# Editing a nanobody against SdhE

The target is the FAD assembly factor SdhE from Gammaproteobacteria.

Target sequence: MDADRARITWACRRGMLELDLMLEGFMERGYDALPEAERPVFERLLKTGDQQLLAWLMGHEQTDEKEFIHVIKAIRTST

Starting nanobody, numbered sequentially along the chain: QVQLQESGGGLVQAGDSLRLSCAASGRTSDIITTGWFRQAPGKEREFVAGISWSGGRTHYADFVKGRFTISRDNVKNTVYLQMNSLKPEDTAVYYCAALGETYTPYYSSIDEYWGQGTQVTVSS

Backbone model:
């Protein structure tokens, strides 16, 4: 696992079960298929606080940030 | 807003044990997870172990499973890495890292914090 991937995987482990399962699942099954140009977008998404991030990933809320729409969809479809 | 200081590194012989400490200061109530990484000369930095603040869930890299144990003391705001059965290939600078969630009335964000590193050298 390269250094960036190892750090990003660690940053996915937030200590909230549902969020951790979705993010870890994405790292396992979807991250490598994400276009390289969108990988920095995923890292910016990970700077979102846990409750907001979970609400977006569960589909309970929609993001106002257009750059996040595709990455959120990719995460949701990888589970 | 969070400062991390590693300590406990040094020169030891193969088979020895060593305990690293990572003291957190500043807005330590914001910490949601911590971890240890290491970087050997000429190699990329690699994940060693992590522990979440909520629930205390631990994760270990495959290469250190069974030899290292991560733990924390929330009263002291300190994270430990107990390293047993050290091998020369464990020689590296060990870095402590943390994720912190900062909240304002309007939003929250996650920031990444890193320590300066502590050298561990394992001679045969």
């Amino acid at each position: 696992m390269d250094a960036d991937r190892a750090r990003i995987t660690w940053a996915c482990r937030r200590g909230m079960l549902e969020l951790d399962l979705m993010l870890e699942g994405f790292m396992e099954r979807g991250y490598d298929a994400l276009p390289e140009a969108e990988r920095p977008v995923f890292e910016r998404l990970l700077k979102t606080g846990d409750q907001q991030l979970l609400a977006w990933l569960m589909g309970h809320e929609q993001t106002d940030e257009k750059e996040f729409i595709h990455v959120i969809k990719a995460i949701r479809t990888s589970t | 807003q969070v400062q991390l200081q590693e300590s406990g590194g040094g020169l030891v012989q193969a088979g020895d044990s060593l305990r690293l400490s990572c003291a957190a200061s500043g807005r330590t109530s914001d910490i949601i997870t911590t971890g240890w990484f290491r970087q050997a000369p000429g190699k990329e930095r690699e994940f060693v172990a992590g522990i979440s603040w909520s629930g205390g869930r631990t994760h270990y890299a495959d290469f250190v499973k069974g030899r290292f144990t991560i733990s924390r003391d929330n009263v002291k705001n300190t994270v430990y890495l107990q390293m047993n059965s050290l091998k020369p290939e464990d020689t590296a600078v060990y870095y402590c890292a943390a994720l912190g969630e900062t909240y304002t009335p309007y939003y929250s964000s996650i920031d990444e914090y890193w320590g300066q590193g502590t050298q561990v050298t394992v001679s045969s």

All structures and outcomes described here are computed predictions, and none has been checked by experiment.

## Design 1

The binder receives glycine in place of Thr33 in CDR1 and arginine in place of Leu99 in CDR3. Both old residues rest against target Trp10, and Leu99 also touches target Ala11.

The design ranks about level with the starting nanobody, which remains the running best. In a shifted pose, Arg99 hydrogen-bonds to the target backbone at Trp10, Ala11 and Arg13, while Gly33 only grazes Trp10. Binder Arg57 loses its salt bridge to target Asp20, so gains and losses may cancel.

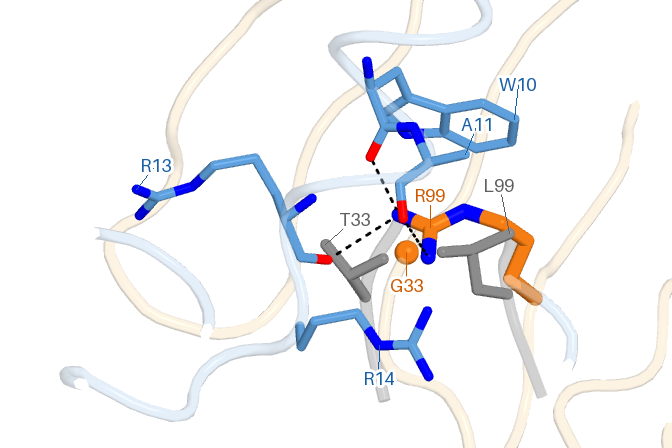
Arginine in place of Leu99 and glycine in place of Thr33, with old side chains gray, new ones orange, and target Trp10, Ala11, Arg13 and Arg14 blue. Each close-up shows one of several predicted models, with close polar atoms joined by dashes; the text follows the consensus of the predictions, so the two can differ.

## Design 2

Arginine in place of Leu99 now comes with methionine in place of Thr34, whose backbone hydrogen-bonds to target Trp10.

This pair ranks lower and is dropped. Met34 keeps the backbone bond, but Arg99 now bonds to the backbone of target Leu46 and lies near the positive target Arg14. Binder Glu112 also loses its salt bridge to target Arg7. Repulsion and the missing charge pair probably both contribute.

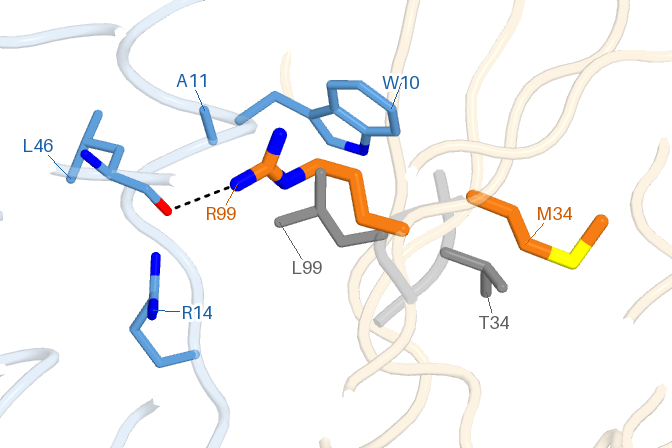
Arginine in place of Leu99 and methionine in place of Thr34, with target Trp10, Ala11, Arg14 and Leu46.

## Design 3

The edits are arginine in place of His59 in CDR2 and aspartate in place of Glu101 in CDR3. His59 lies against target Arg13, and Glu101 hydrogen-bonds to the backbone of target Asp50 despite their shared negative charge.

The result ranks far lower. Arg59 brings positive charge beside target Arg13 and pairs with target Glu24, which binder Arg57 gives up. The shorter Asp101 loses the hydrogen bond but stays near target Asp50. Either site could be responsible, since both hold like charges together with little compensation.

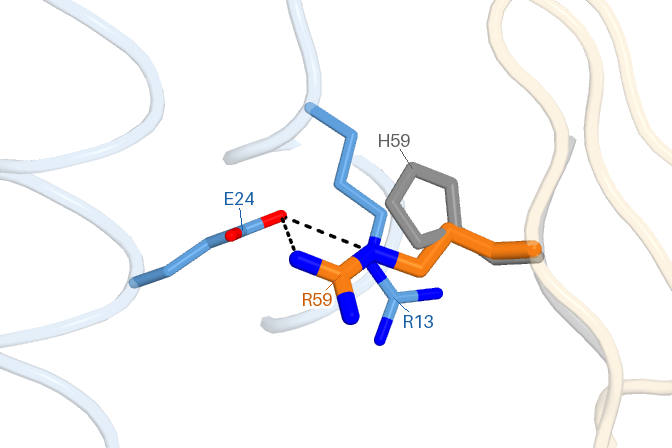
Arginine in place of His59, with target Arg13 and Glu24.

## Design 4

Glutamine goes in place of Ile32, a CDR1 residue touching target Arg14, and tryptophan in place of Ala97, a CDR3 residue touching target Trp10.

The design ranks far lower, and its placement is too uncertain for contacts to be read. A bulky indole may not fit where a methyl group meets target Trp10, though the glutamine could also matter.

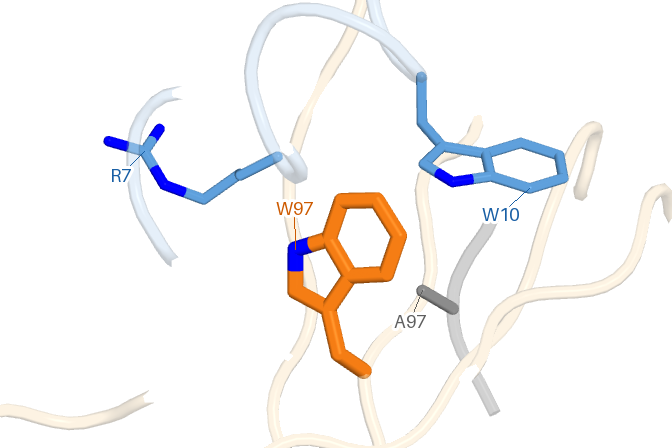
Tryptophan in place of Ala97, with target Arg7 and Trp10.

## Design 5

CDR3 takes isoleucine in place of Leu99 and leucine in place of Ile110. Leu99 contacts target Trp10 and Ala11. Ile110 sits against target Lys47 and Gly49 and shares a backbone hydrogen bond with that lysine.

Together they rank lower than the running best. All those contacts survive, Leu110 also reaches target Arg14, and binder His59 gains a hydrogen bond to target Arg13. The contacts do not explain the decline.

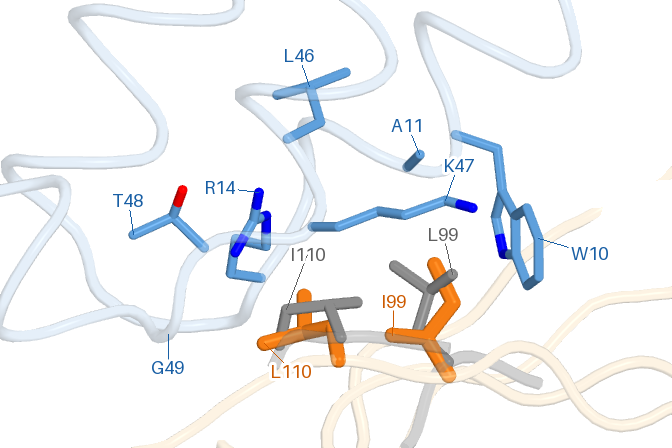
Leucine in place of Ile110 and isoleucine in place of Leu99, with target Trp10, Ala11, Arg14 and Leu46 through Gly49.

## Design 6

This design has asparagine in place of Gly35 in CDR1 and aspartate in place of Ser108 in CDR3. Gly35 only brushes target Trp10, as Ser108 does target Lys47, Thr48 and Gly49.

It ranks far lower. The binder shifts, bringing Asn35 to target Ala37 and Pro40 and leaving Asp108 loosely beside target His70 and Lys73. Contacts with target Trp10 and Arg7 disappear. One reading is that the original pose cannot accommodate one or both larger residues.

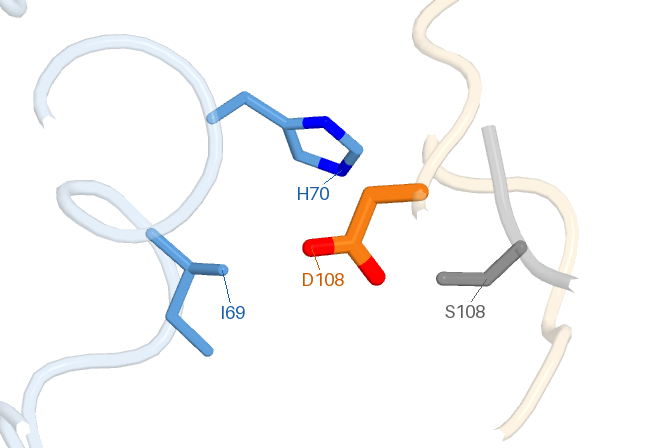
Aspartate in place of Ser108 near target Ile69 and His70, with the old binder laid onto the new pose.

## Design 7

Tryptophan in place of Thr33 accompanies threonine in place of Ser52. Thr33 leans on target Trp10, while Ser52 in CDR2 just reaches target Gly15.

The pair ranks far lower and yields no reliable pose. Crowding beside target Trp10 is plausible, but the tryptophan's effect cannot be separated from the threonine's.

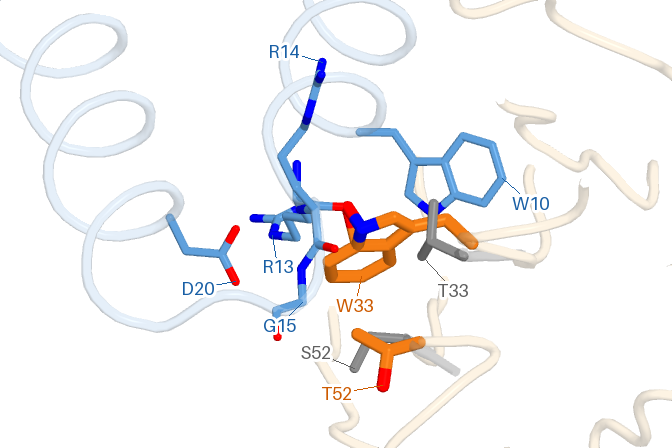
Tryptophan in place of Thr33 and threonine in place of Ser52, with target Trp10, Arg13, Arg14, Gly15 and Asp20.

## Design 8

Glycine in place of Thr33, the neighbor of target Trp10, is paired with threonine in place of Ser109, a CDR3 residue that skims target Lys47 and Gly49.

The design ranks higher and becomes the running best, so both edits carry forward. Neither new residue makes much contact. Elsewhere, binder Asp111 gains a salt bridge to target Lys47 and binder Ile110 meets target Arg14, while binder Thr34 loses its backbone bond to target Trp10. The benefit seems indirect, perhaps arising from how CDR3 settles.

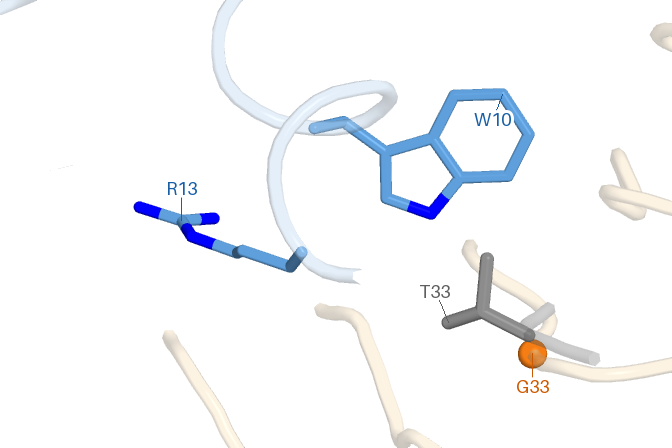
Glycine in place of Thr33, with target Trp10 and Arg13.

## Design 9

The binder takes lysine in place of Arg57 and tyrosine in place of Leu99. Arg57 in CDR2 forms salt bridges with target Asp20 and Glu24, and Leu99 covers target Trp10 and Ala11.

This combination ranks lower. The pose shifts, and Tyr99 hydrogen-bonds to the target backbone at Trp10 and Arg13. Lys57 keeps only the Glu24 bridge and sits against the positive target Arg13, which binder His59 no longer touches. These costs may outweigh the new bonds.

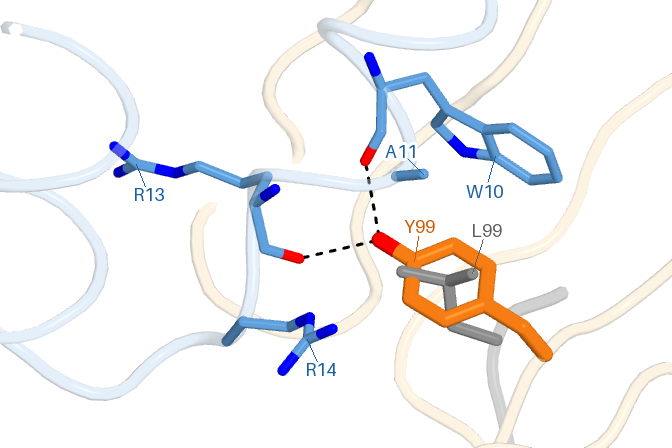
Tyrosine in place of Leu99, with target Trp10, Ala11, Arg13 and Arg14.

## Design 10

Valine is put in place of Gly35, at the edge of target Trp10, and tyrosine in place of His59, which rests on target Arg13.

The variant ranks far lower, with no dependable placement. As in Design 6, a side chain at position 35 accompanies a large drop, suggesting that space there is tight, although each design contains a second edit.

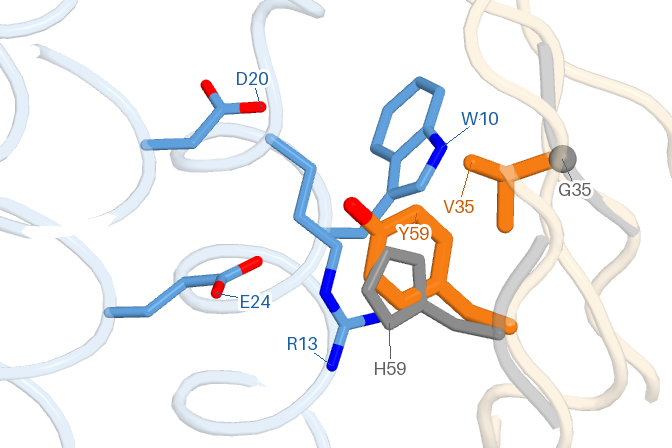
Tyrosine in place of His59 and valine in place of Gly35, laid onto the earlier pose beside target Trp10, Arg13, Asp20 and Glu24.

## Design 11

Aspartate in place of Gly33 joins arginine in place of His59. The glycine lightly touches target Trp10, and the histidine lies along target Arg13.

These edits rank far lower and leave the pose unresolved. The repulsion suggested for Arg59 in Design 3 may recur, and a carboxylate beside target Trp10 may be costly to shield from water.

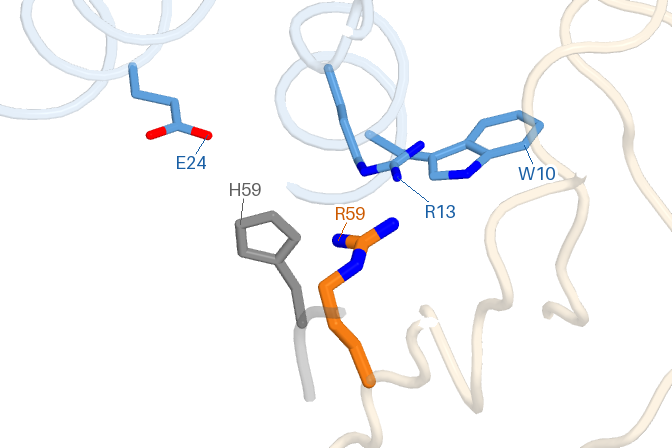
Arginine in place of His59, with target Trp10, Arg13 and Glu24.

## Design 12

CDR3 receives leucine in place of Ala98 and aspartate in place of Ser108. Ala98 has only marginal contact with target Trp10. In the running best, Ser108 shares a backbone hydrogen bond with target Gly49.

The design ranks far lower, and no trustworthy pose emerges. Leucine may crowd the base of the loop. Aspartate at 108 also appears in Design 6, making it suspect without isolating its effect.

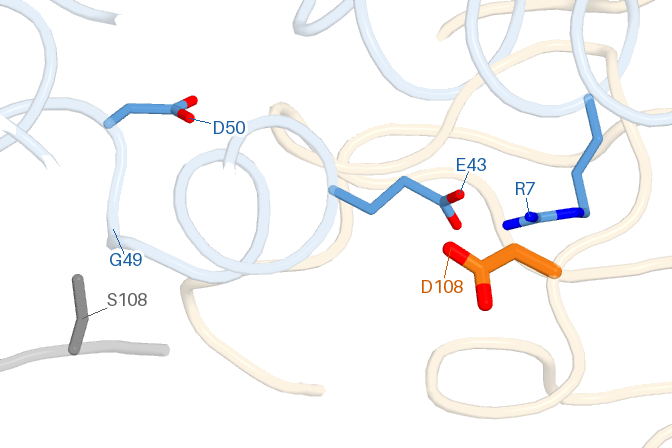
Aspartate in place of Ser108, laid onto the earlier pose with target Arg7, Glu43, Gly49 and Asp50.

## Design 13

The edits are lysine in place of Ile32, which touches target Arg14, and arginine in place of Leu99, which touches target Trp10 and Ala11.

The pair ranks higher, and both edits enter the running best. Lys32 keeps the contact with target Arg14, bonds to its backbone and forms a salt bridge with target Asp50. Arg99 preserves leucine's contacts and hydrogen-bonds to the target backbone at Trp10, Ala11 and Arg13. As the pose shifts, binder Phe47 gains target Ala6 and Arg7, and the backbone of binder Ile51 bonds to target Trp10, although binder Arg57 loses target Asp20.

Arginine probably suits this site because the target helix ends here, leaving backbone carbonyls free to accept hydrogen bonds. The same bonds bring no net gain in Design 1, however, so the credit belongs to the combination.

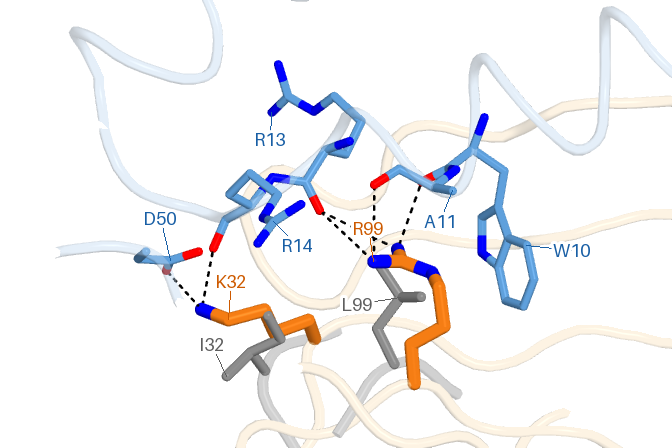
Arginine in place of Leu99 and lysine in place of Ile32, with target Trp10, Ala11, Arg13, Arg14 and Asp50.

## Design 14

Methionine goes in place of Arg99, which bonds to the end of that target helix, and leucine in place of Ile110, which contacts target Arg14, Lys47 and Gly49.

Against the running best, this ranks far lower. Met99 still covers target Trp10 and Ala11, but its side chain cannot donate hydrogen bonds. Leu110 loses target Gly49, and binder Lys32 no longer rests on target Arg14. A new salt bridge from binder Glu112 to target Lys47 apparently cannot compensate.

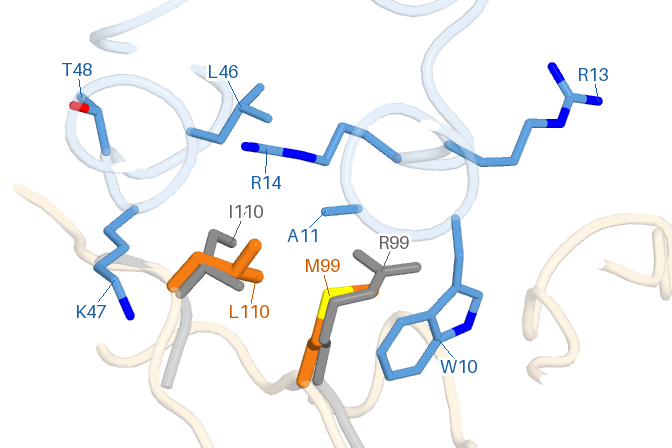
Leucine in place of Ile110 and methionine in place of Arg99, with target Trp10, Ala11, Arg13, Arg14 and Leu46 through Thr48.

## Design 15

This design carries tyrosine in place of Lys32 and histidine in place of Thr109. Lys32 links target Arg14 and Asp50, whereas Thr109 only grazes target Lys47 and Gly49.

It ranks far lower. Tyr32 lies against target Arg14 but makes neither the backbone bond nor the salt bridge, and His109 remains peripheral. Binder Arg99, though unedited, loses its hydrogen bonds to the target backbone. Lys32 may therefore help hold the arrangement that Arg99 needs.

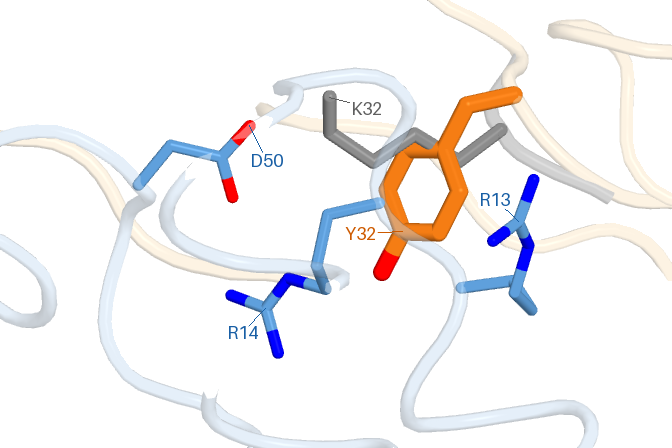
Tyrosine in place of Lys32, with target Arg13, Arg14 and Asp50.

## Design 16

Asparagine in place of Gly50 in CDR2 comes with tyrosine in place of Arg99. Gly50 scarcely meets target Trp10, while Arg99 bonds to the target backbone at Trp10, Ala11 and Arg13.

The result ranks far lower. Asn50 touches target Trp10 and hydrogen-bonds to target Arg13, and Tyr99 bonds to the target backbone at Arg13 and Arg14. But the pose moves, separating binder Lys32 from target Arg14 and binder Phe47 from target Arg7. The new contacts seem to displace more useful ones.

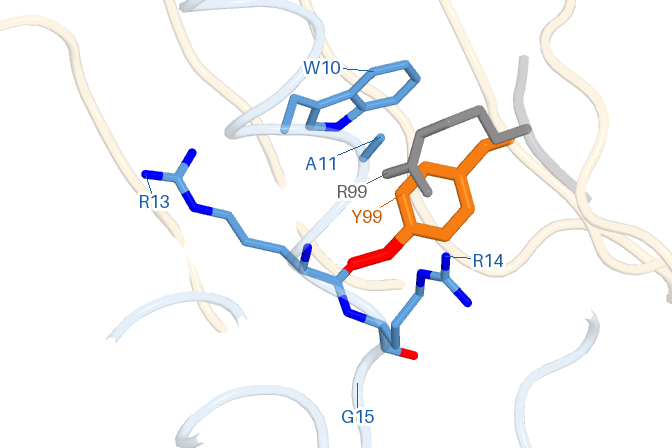
Tyrosine in place of Arg99, with target Trp10, Ala11, Arg13, Arg14 and Gly15.

## Design 17

The binder takes methionine in place of Thr34, now only brushing target Trp10, and glycine in place of Thr104, a CDR3 residue without steady target contact.

The ranking is essentially unchanged, and neither edit is kept. The backbone of Met34 bonds to target Trp10, binder Arg99 loses its bond to target Ala11, and Gly104 finds no lasting partner. The exchange appears roughly even.

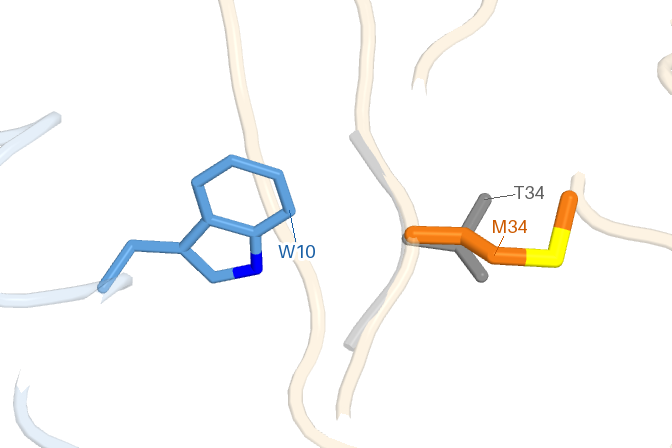
Methionine in place of Thr34, with target Trp10.

## Design 18

Aspartate goes in place of Gly55 in CDR2 and glycine in place of Tyr107 in CDR3. Neither old residue contacts the target consistently.

This design ranks higher, and both edits are kept. Asp55 forms a salt bridge with target Arg13, while Gly107 makes no steady contact. The negative charge may also ease repulsion between target Arg13 and binder Arg57. That is the likelier explanation, although glycine could contribute through the shape of CDR3.

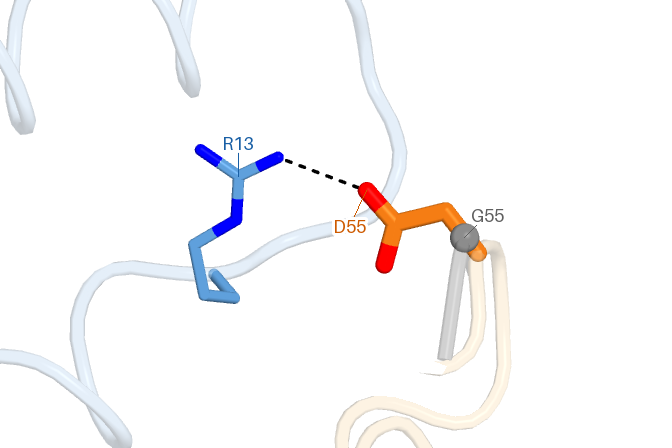
Aspartate in place of Gly55, with target Arg13.

## What SdhE wants from a binder

Design 18 is the overall best, ranking far higher than the start with a confidently predicted interface. It carries the new residues Lys32, Gly33, Asp55, Arg99, Gly107 and Thr109.

Final sequence: QVQLQESGGGLVQAGDSLRLSCAASGRTSDIKGTGWFRQAPGKEREFVAGISWSDGRTHYADFVKGRFTISRDNVKNTVYLQMNSLKPEDTAVYYCAARGETYTPYGSTIDEYWGQGTQVTVSS

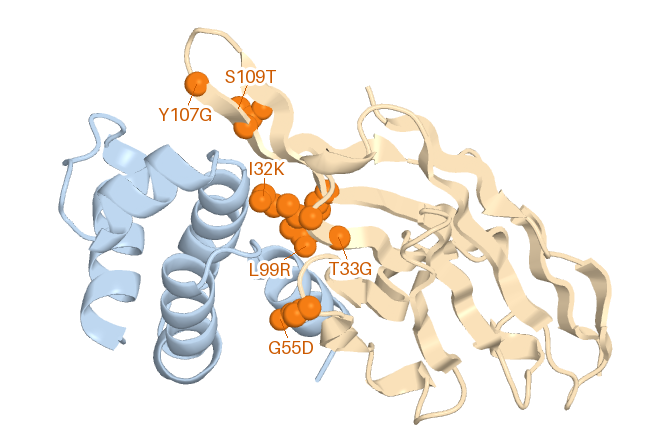
The final complex, with the target pale blue, the binder pale orange and side chains that differ from the start as orange spheres.

The predictions favor an interface centered on target Trp10, with the aromatic rings of binder Phe37, Phe47 and His59 against it. They also favor long, positive hydrogen-bond donors together at binder positions 32 and 99: lysine spanning target Arg14 and Asp50, and arginine meeting the backbone at the target's helix end.

Around this center, complementary charges pair binder Asp55 with target Arg13 and binder Arg57 with target Glu24. Binder Ser108 and Ile110 hold target Gly49 and Lys47 backbone to backbone, with isoleucine adding nonpolar contact, and binder Glu101 reaches the backbone of target Asp50.

The predictions disfavor designs with added bulk at binder positions 33, 35, 50, 97 and 98 around target Trp10, arginine or tyrosine at 59, aspartate at 108, leucine at 110, or replacements for Lys32 and Arg99. Because the edits come in pairs, these preferences are firmer for the combinations than for any single residue.